# Fitting a minibinder to an ascorbate-specific EIIA component

A tyrosine stands out on the ascorbate-specific PTS system EIIA component from Bacillota: the opening turns of a 68-residue helical minibinder gather around its ring. All structures and binding effects described here are computed, and none is measured.

Target sequence: MLQGLIDKKRYSFHEGFDTWEEAIEASCKPLIDDGAIESTYVEAIISNVNKYGAYIVIAPNICIPHAQEGVVGVNETAMCFMRTKNPVHFSNDPEQDARLFFVLASTDNEVHLQNLSNMVGLIEDDAVVNKLLDAECKEDLEEIVEMLKAKCV

Starting binder: QEDEERRRLWAFRAFMKKLIAARRAKRAGKVTAAESEPYFEDFMEQFPDESDDLAEQYLRLFLLALSQ

A model of the two together, with the target as the first chain:
Amino acid sequence: MLQGLIDKKRYSFHEGFDTWEEAIEASCKPLIDDGAIESTYVEAIISNVNKYGAYIVIAPNICIPHAQEGVVGVNETAMCFMRTKNPVHFSNDPEQDARLFFVLASTDNEVHLQNLSNMVGLIEDDAVVNKLLDAECKEDLEEIVEMLKAKCV
Amino acid sequence: QEDEERRRLWAFRAFMKKLIAARRAKRAGKVTAAESEPYFEDFMEQFPDESDDLAEQYLRLFLLALSQ
Repeated sequence: MLQGLIDKKRYSFHEGFDTWEEAIEASCKPLIDDGAIESTYVEAIISNVNKYGAYIVIAPNICIPHAQEGVVGVNETAMCFMRTKNPVHFSNDPEQDARLFFVLASTDNEVHLQNLSNMVGLIEDDAVVNKLLDAECKEDLEEIVEMLKAKCV
Repeated sequence: QEDEERRRLWAFRAFMKKLIAARRAKRAGKVTAAESEPYFEDFMEQFPDESDDLAEQYLRLFLLALSQ
């Protein structure tokens, strides 16, 4: 999973954002740039968070921007990664702060389920999460890939 | 409708949190694959009105994550 994101340049690194809306927009940009999603999908995610709250924050520091299945603006099943140095605040509750963003887009359930399973395998390990939180460049992501290969030995 | 959308979005979040917890328990040796089915059944009892398609997606994801 992570090597595929590196190969397709589906990652970004930022200091932080003044608003969570700007963070969501930035997190989606690699998928916009390569045509995997349209701006209408980004708008749907933001609209949902405004309507329903920060359902996308699934663990401390970890956010999975997505909208409901079948919403317009998804051209292919894809994922991208963003890390911020400073927390993005979705509310006054610090448990809804996020620094790691895994954007999820789906047109194919089989690939989507595999992507979700691989993401869970990545974020279940605190050592990996801490490395992701500290990542500032492509090379840092490559080090994490090597660490994951050593664990599979 | 918006009530249904809200429910499904938050249910997915709840499912993901449980999935991560189940995966961590498996790594710690506290749960085997044979013991995972009751976890899923207990989870789905909270969402009895989910479509058959959605329930099948959750089951497939649950089993896939626990096989790794």

Each candidate edits the current lead, initially this starting binder, and is compared with it.

## Helix 1 and the target's tyrosines

The first candidate combines Glu5Val, Arg13Leu and Gln57His. Binder Glu5 hydrogen-bonds to target Tyr52 and Gln68, Arg13 lies against target Tyr55 and Ile58 while bonding to the Val57 backbone, and Gln57 only grazes the target. The modelled interaction gets weaker. Val5 and Leu13 keep nonpolar contacts but cannot form those hydrogen bonds, His57 has no steady partner, and the binder shifts. No single edit can be blamed.

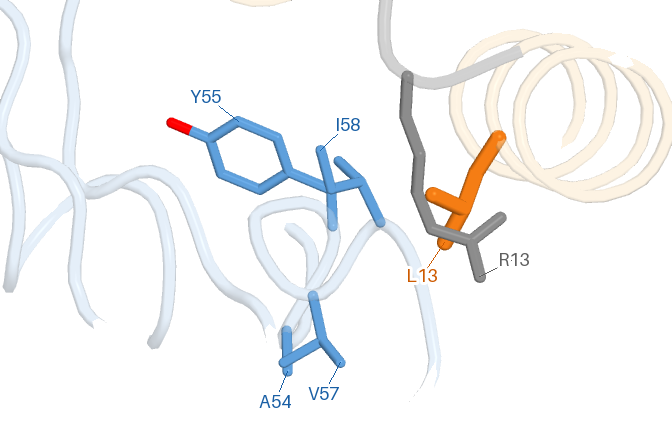
Arg13Leu beside target Tyr55, Val57 and Ile58, with the old side chain gray, the new one orange and target residues blue. Throughout, dashed lines are the polar contacts of just the one model drawn; the discussion ignores those that don't recur across predictions.

## Around target Val120 and Glu124

Next come Arg23Leu, Gln57Asp and Ala65Val. Binder Arg23 rests on target Val120 and forms a salt bridge with Glu124, while Gln57 and Ala65 make only glancing contact. Predicted binding is about the same. Leu23 still touches both target residues, without the bridge, and Val65 reaches target Ser117 and Val120. Asp57 hydrogen-bonds to target Asn109 but sits near the like-charged Glu69, so gains and losses may cancel.

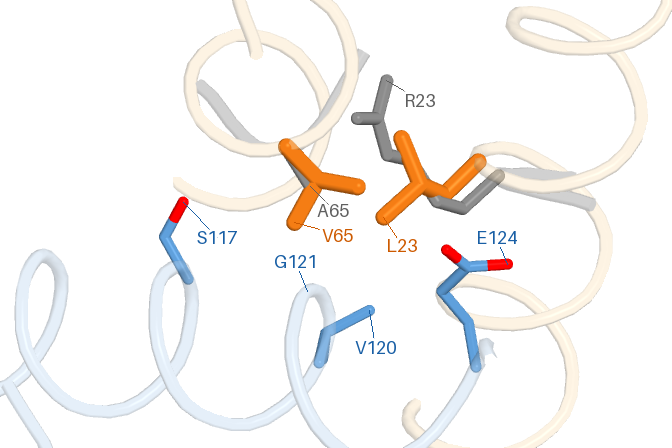
Arg23Leu and Ala65Val near target Ser117, Val120 and Glu124.

Arg24Lys changes a residue that hydrogen-bonds to the backbone of target Glu124 and pairs with Asp126. The modelled interaction holds roughly steady. Lysine loses the hydrogen bond but keeps the salt bridge and still lies against Glu124, which apparently suffices.

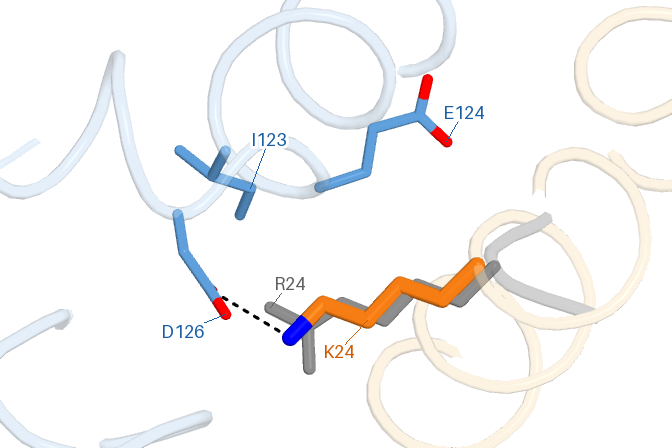
Arg24Lys beside target Glu124 and Asp126.

Arg23Leu alone replaces the arginine spanning target Val120 and Glu124. Predicted binding scarcely changes. Leucine covers the same residues, suggesting that nonpolar contact here serves about as well as the salt bridge.

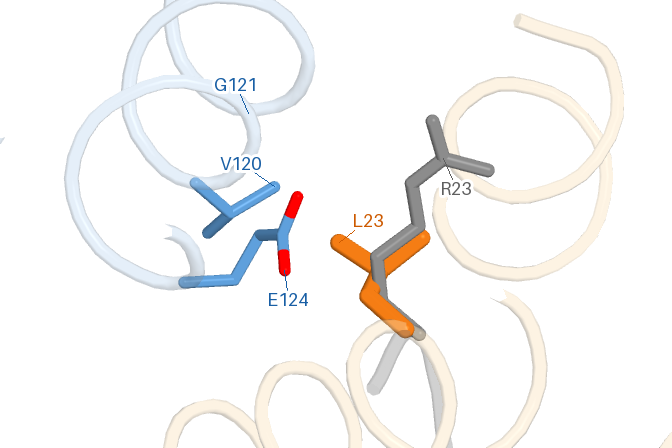
Arg23Leu against target Val120 and Glu124.

Another candidate joins Arg23Leu, Arg24Lys and Ala65Val, changing the arginines beside target Glu124 and the alanine that brushes Ser117. It is a better predicted binder and becomes the current lead. Leu23 and Val65 both meet target Val120, Lys24 keeps the bridge to Asp126, and binder Arg27 and Gln68 gain hydrogen bonds to the backbones of target Gly121 and Ser117, respectively. Fuller burial of Val120 may help, but Val65 is never tested alone, so the credit belongs to the combination.

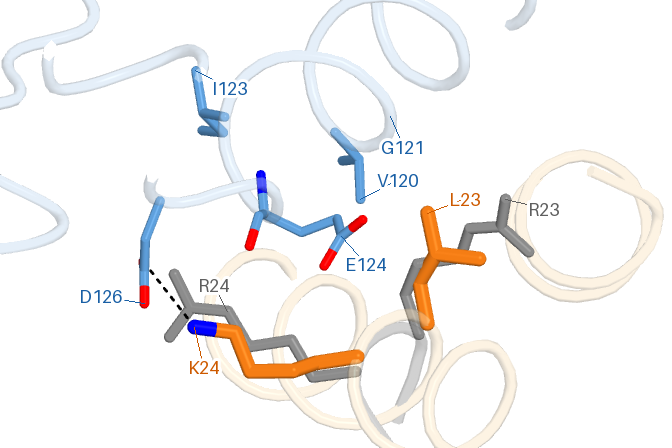
Arg23Leu and Arg24Lys near target Val120, Glu124 and Asp126.

## Target Ile58 and Leu113

Arg13Lys, Leu61Ile and Leu64Met alter the arginine beside target Tyr55, Val57 and Ile58, and the leucines over target Leu113, of which Leu61 also meets Leu116 and Ser117. Together they are predicted to weaken binding. Lys13 keeps the backbone bond but leaves Tyr55, Ile61 loses Ser117, and Met64 adds contacts with target Gln114 and Ser117. Even conservative swaps change shape, though these mixed contacts identify no clear cause.

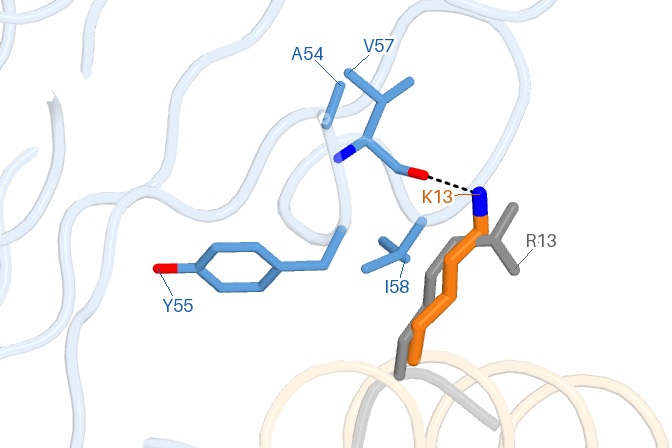
Arg13Lys near target Tyr55, Val57 and Ile58.

Arg13Val, by itself, shortens that same arginine along target Tyr55 and Ile58. The modelled interaction gets much weaker. The binder adopts a different pose, with Val13 against target Val120, Ile123 and Glu124. Valine branches close to the backbone and suits helices poorly, which may contribute.

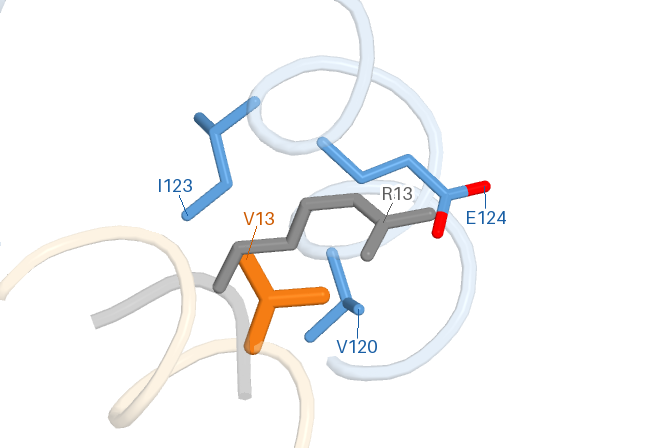
Arg13Val near target Val120, Ile123 and Glu124, with the old binder laid onto the new pose.

## Along helix 1, from target Tyr52 to Glu124

Glu5Ile arrives with Ser36Ala and Asp52Pro. Binder Glu5 touches and hydrogen-bonds to target Tyr52 and Gln68, whereas Ser36 and Asp52 have no steady target contact. The modelled interaction gets stronger, and all three edits enter the current lead. Ile5 lies against the same target residues, and binder Glu2 gains a salt bridge with target Lys51. Isoleucine may suit the aromatic ring without the cost of burying a charge. However, Ala36 and Pro52, still away from the target, could act through the fold.

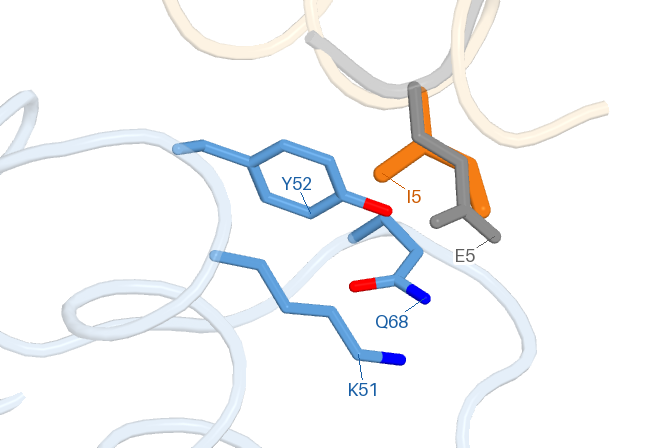
Glu5Ile beside target Lys51, Tyr52 and Gln68.

Glu2Val, Phe12Arg and Ile20Arg follow. Binder Glu2 pairs with target Lys51, Phe12 sits against His66 and Leu116, and Ile20 covers Val120, Ile123 and Glu124. This is a far poorer predicted binder. It finds no reliable placement, so its contacts cannot be read. Pushing charges onto largely nonpolar surfaces is a plausible cause, though the edits are not separated.

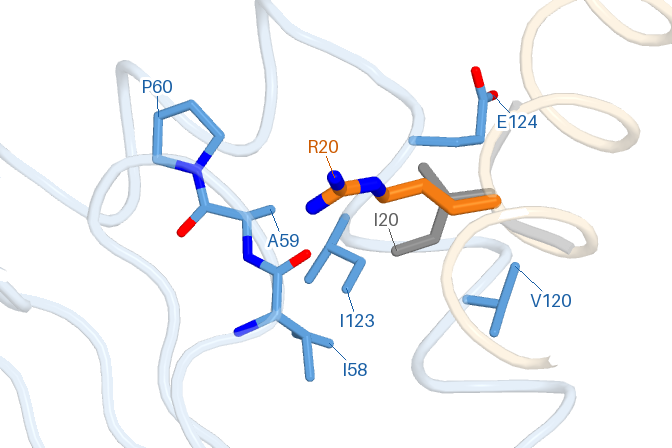
Ile20Arg near target Val120, Ile123 and Glu124, with the variant laid onto the earlier design's pose.

Arg27Asn replaces an arginine that bridges to target Glu124 and hydrogen-bonds to the Gly121 backbone. The edit is predicted to weaken binding sharply. Asparagine manages only a hydrogen bond to Glu124, probably lacking the reach and charge to do more.

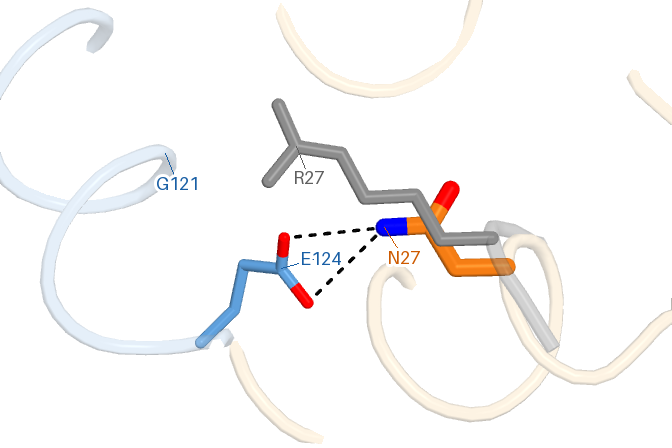
Arg27Asn beside target Gly121 and Glu124.

Lys18Phe changes a helix 1 residue with no steady target contact. It is predicted to strengthen binding and joins the current lead. Phe18 has no steady partner either, and binder Ile20 loses touch with target Val120, so the contacts do not explain the gain. An effect on the binder's own packing is possible.

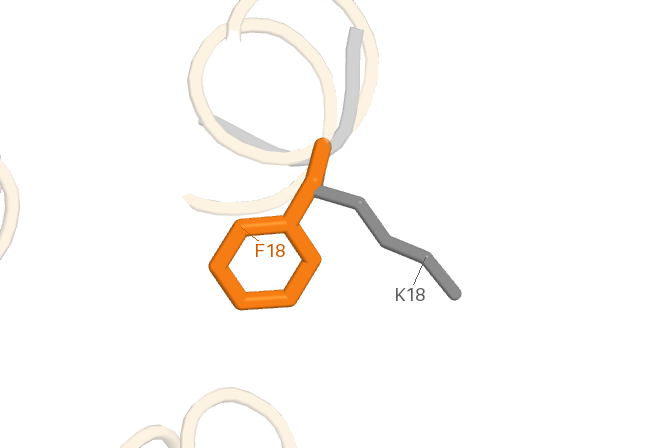
Lys18Phe, with no target residue close enough to be drawn.

## The binder's tail and target Ser117

Arg8Ala, Leu64His and Gln68Asn make up the next candidate. Binder Arg8 has no steady target contact, Leu64 rests on target Leu113, and binder Gln68 hydrogen-bonds to target Ser117. The modelled interaction gets far weaker. Ala8 stays unengaged, His64 trades Leu113 for target Gln114 and Ser117, and the shorter Asn68 loses its hold. Uncovering Leu113 and releasing the tail could both contribute.

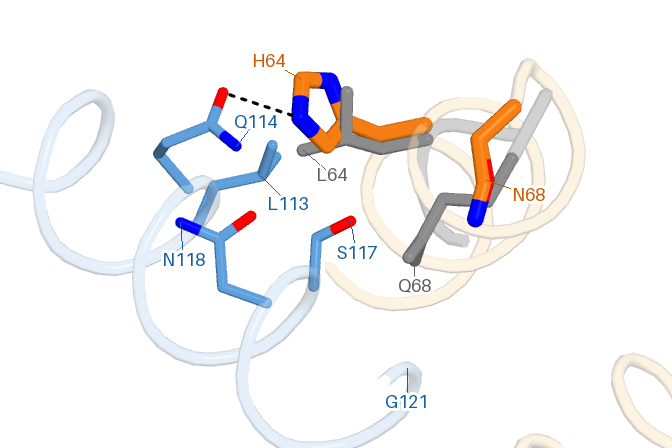
Leu64His and Gln68Asn near target Leu113, Gln114 and Ser117.

## The target's loop and the edges of the site

Trp10Thr, Arg13Ile and Leu19Tyr all fall in helix 1. Binder Trp10 hydrogen-bonds to the target Tyr52 backbone and spreads across Gly53, Ala54 and Tyr55. Arg13 meets target Tyr55, Val57 and Ile58, and Leu19 touches Val120. The result is a much poorer predicted binder. Thr10 makes no steady contact, Ile13 touches target Tyr55, Ile58 and Ile64 without a backbone bond, and Tyr19 stays on Val120. Losing the broad tryptophan ring is a likely factor, as is adding branched residues to the helix.

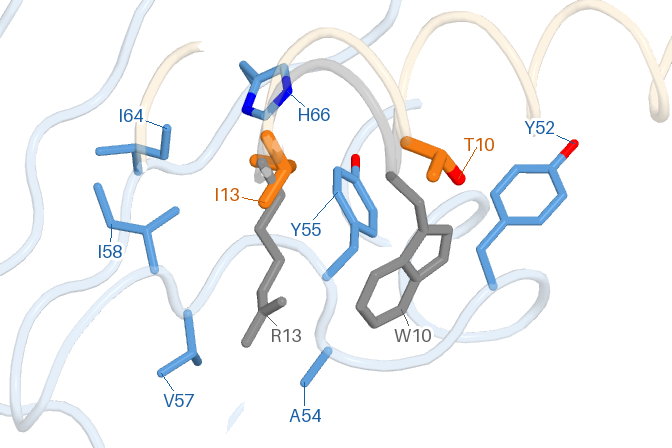
Arg13Ile and Trp10Thr near target Tyr52, Ala54, Tyr55 and Ile58.

Glu2Asp, Arg7Lys and Glu41Asp each preserve charge. Of the old residues, only Glu2 steadily touches the target, at Lys51 and Tyr52. Predicted binding stays about level. Asp2 exchanges the salt bridge for a hydrogen bond to Tyr52, perhaps an even trade, while Lys7 and Asp41 remain unengaged.

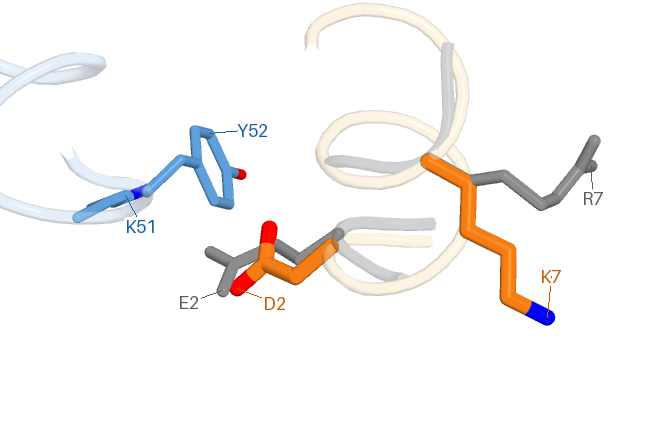
Glu2Asp and Arg7Lys near target Lys51 and Tyr52.

Arg27Ala trims the side chain that reaches target Gly121 and Glu124. The modelled interaction gets weaker. Alanine only skims Glu124. Like asparagine, it loses both the salt bridge and the backbone bond, suggesting that this position needs length and positive charge.

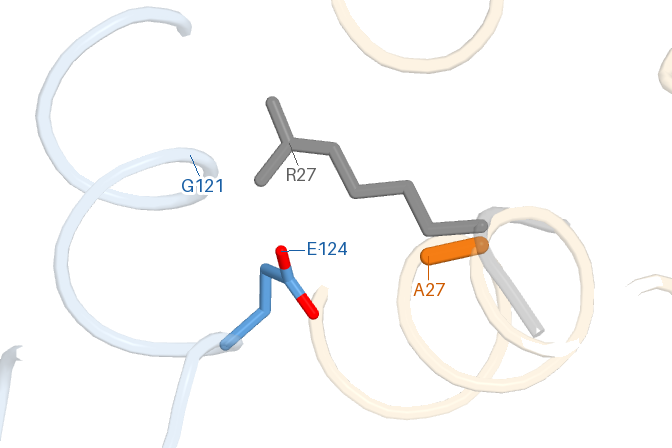
Arg27Ala beside target Gly121 and Glu124.

Glu2Asp alone shortens the residue that pairs with target Lys51 and touches Tyr52. It is a comparable predicted binder. Aspartate again hydrogen-bonds to Tyr52, so the Lys51 bridge seems replaceable.

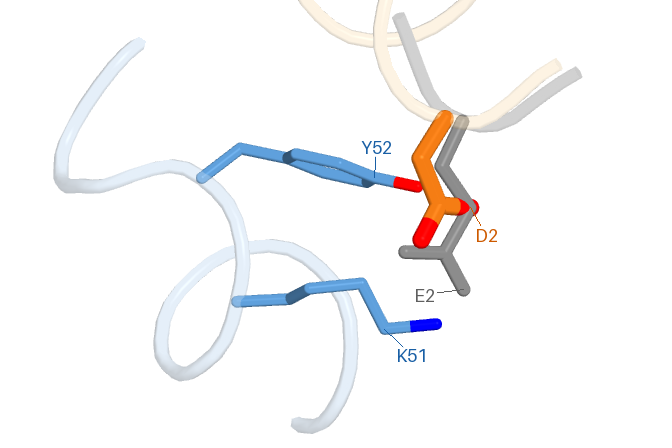
Glu2Asp beside target Lys51 and Tyr52.

Arg13Ala cuts back the side chain that meets target Tyr55, Val57 and Ile58. Predicted binding is essentially unchanged. Alanine hardly reaches Tyr55 or Ile58, and binder Lys17 loses its bond to the Ile58 backbone. The arginine's contacts therefore look dispensable. Valine's failure in an earlier lead may instead reflect its branched shape, since alanine fits helices well.

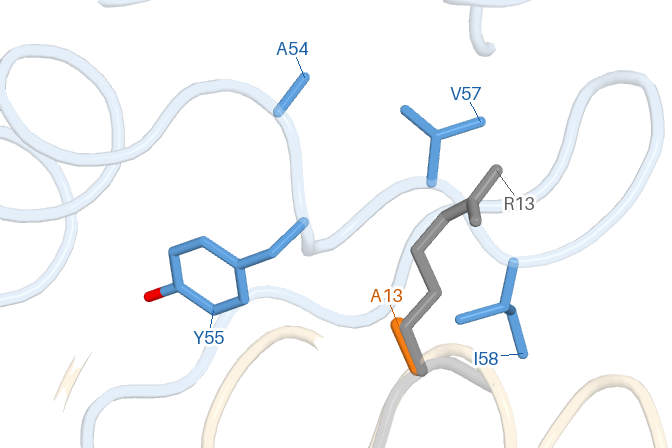
Arg13Ala near target Tyr55, Val57 and Ile58.

## The whole interface

The best design carries Glu5Ile, Lys18Phe, Arg23Leu, Arg24Lys, Ser36Ala, Asp52Pro and Ala65Val. It is a far better predicted binder than the start, and its interface is modelled with confidence.

Final binder: QEDEIRRRLWAFRAFMKFLIAALKAKRAGKVTAAEAEPYFEDFMEQFPDESPDLAEQYLRLFLLVLSQ

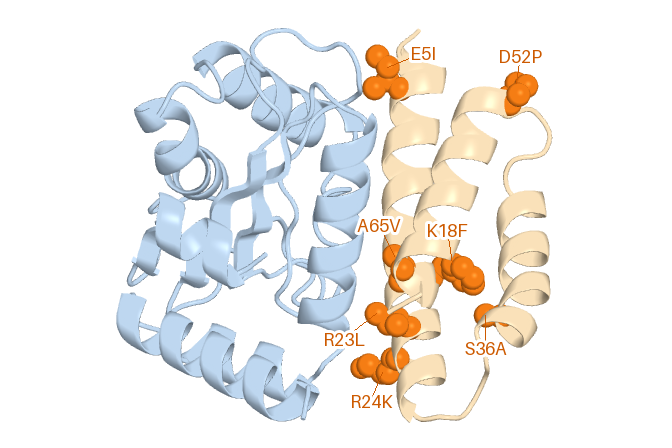
The final complex, with the target pale blue, the binder pale orange and side chains that differ from the start as orange spheres.

The predictions favor a largely nonpolar binding face with polar anchors at its edges. Binder Ile5, Leu9 and Trp10 cover the region around target Tyr52 and Tyr55, while Phe12 meets Ile64, His66 and Leu116. Binder Leu19, Ile20, Leu23 and Val65 cover target Val120 and Ile123, and Leu61 and Leu64 cover Leu113. Support for these choices comes mostly from contacts and grouped edits.

The clearest single preference is for the long, positive Arg27, which reaches target Gly121 and Glu124. Binder position 24 accepts lysine or arginine opposite target Asp126, position 2 accepts either acidic residue, and position 13 accepts arginine or alanine. Phenylalanine is favored at position 18, despite lying off the interface.

The predictions argue against shortening Arg27 or placing valine at position 13. More tentatively, they discourage shrinking Trp10, charging positions 12 and 20, putting histidine at 64, or shortening the binder's Gln68 where it holds target Ser117.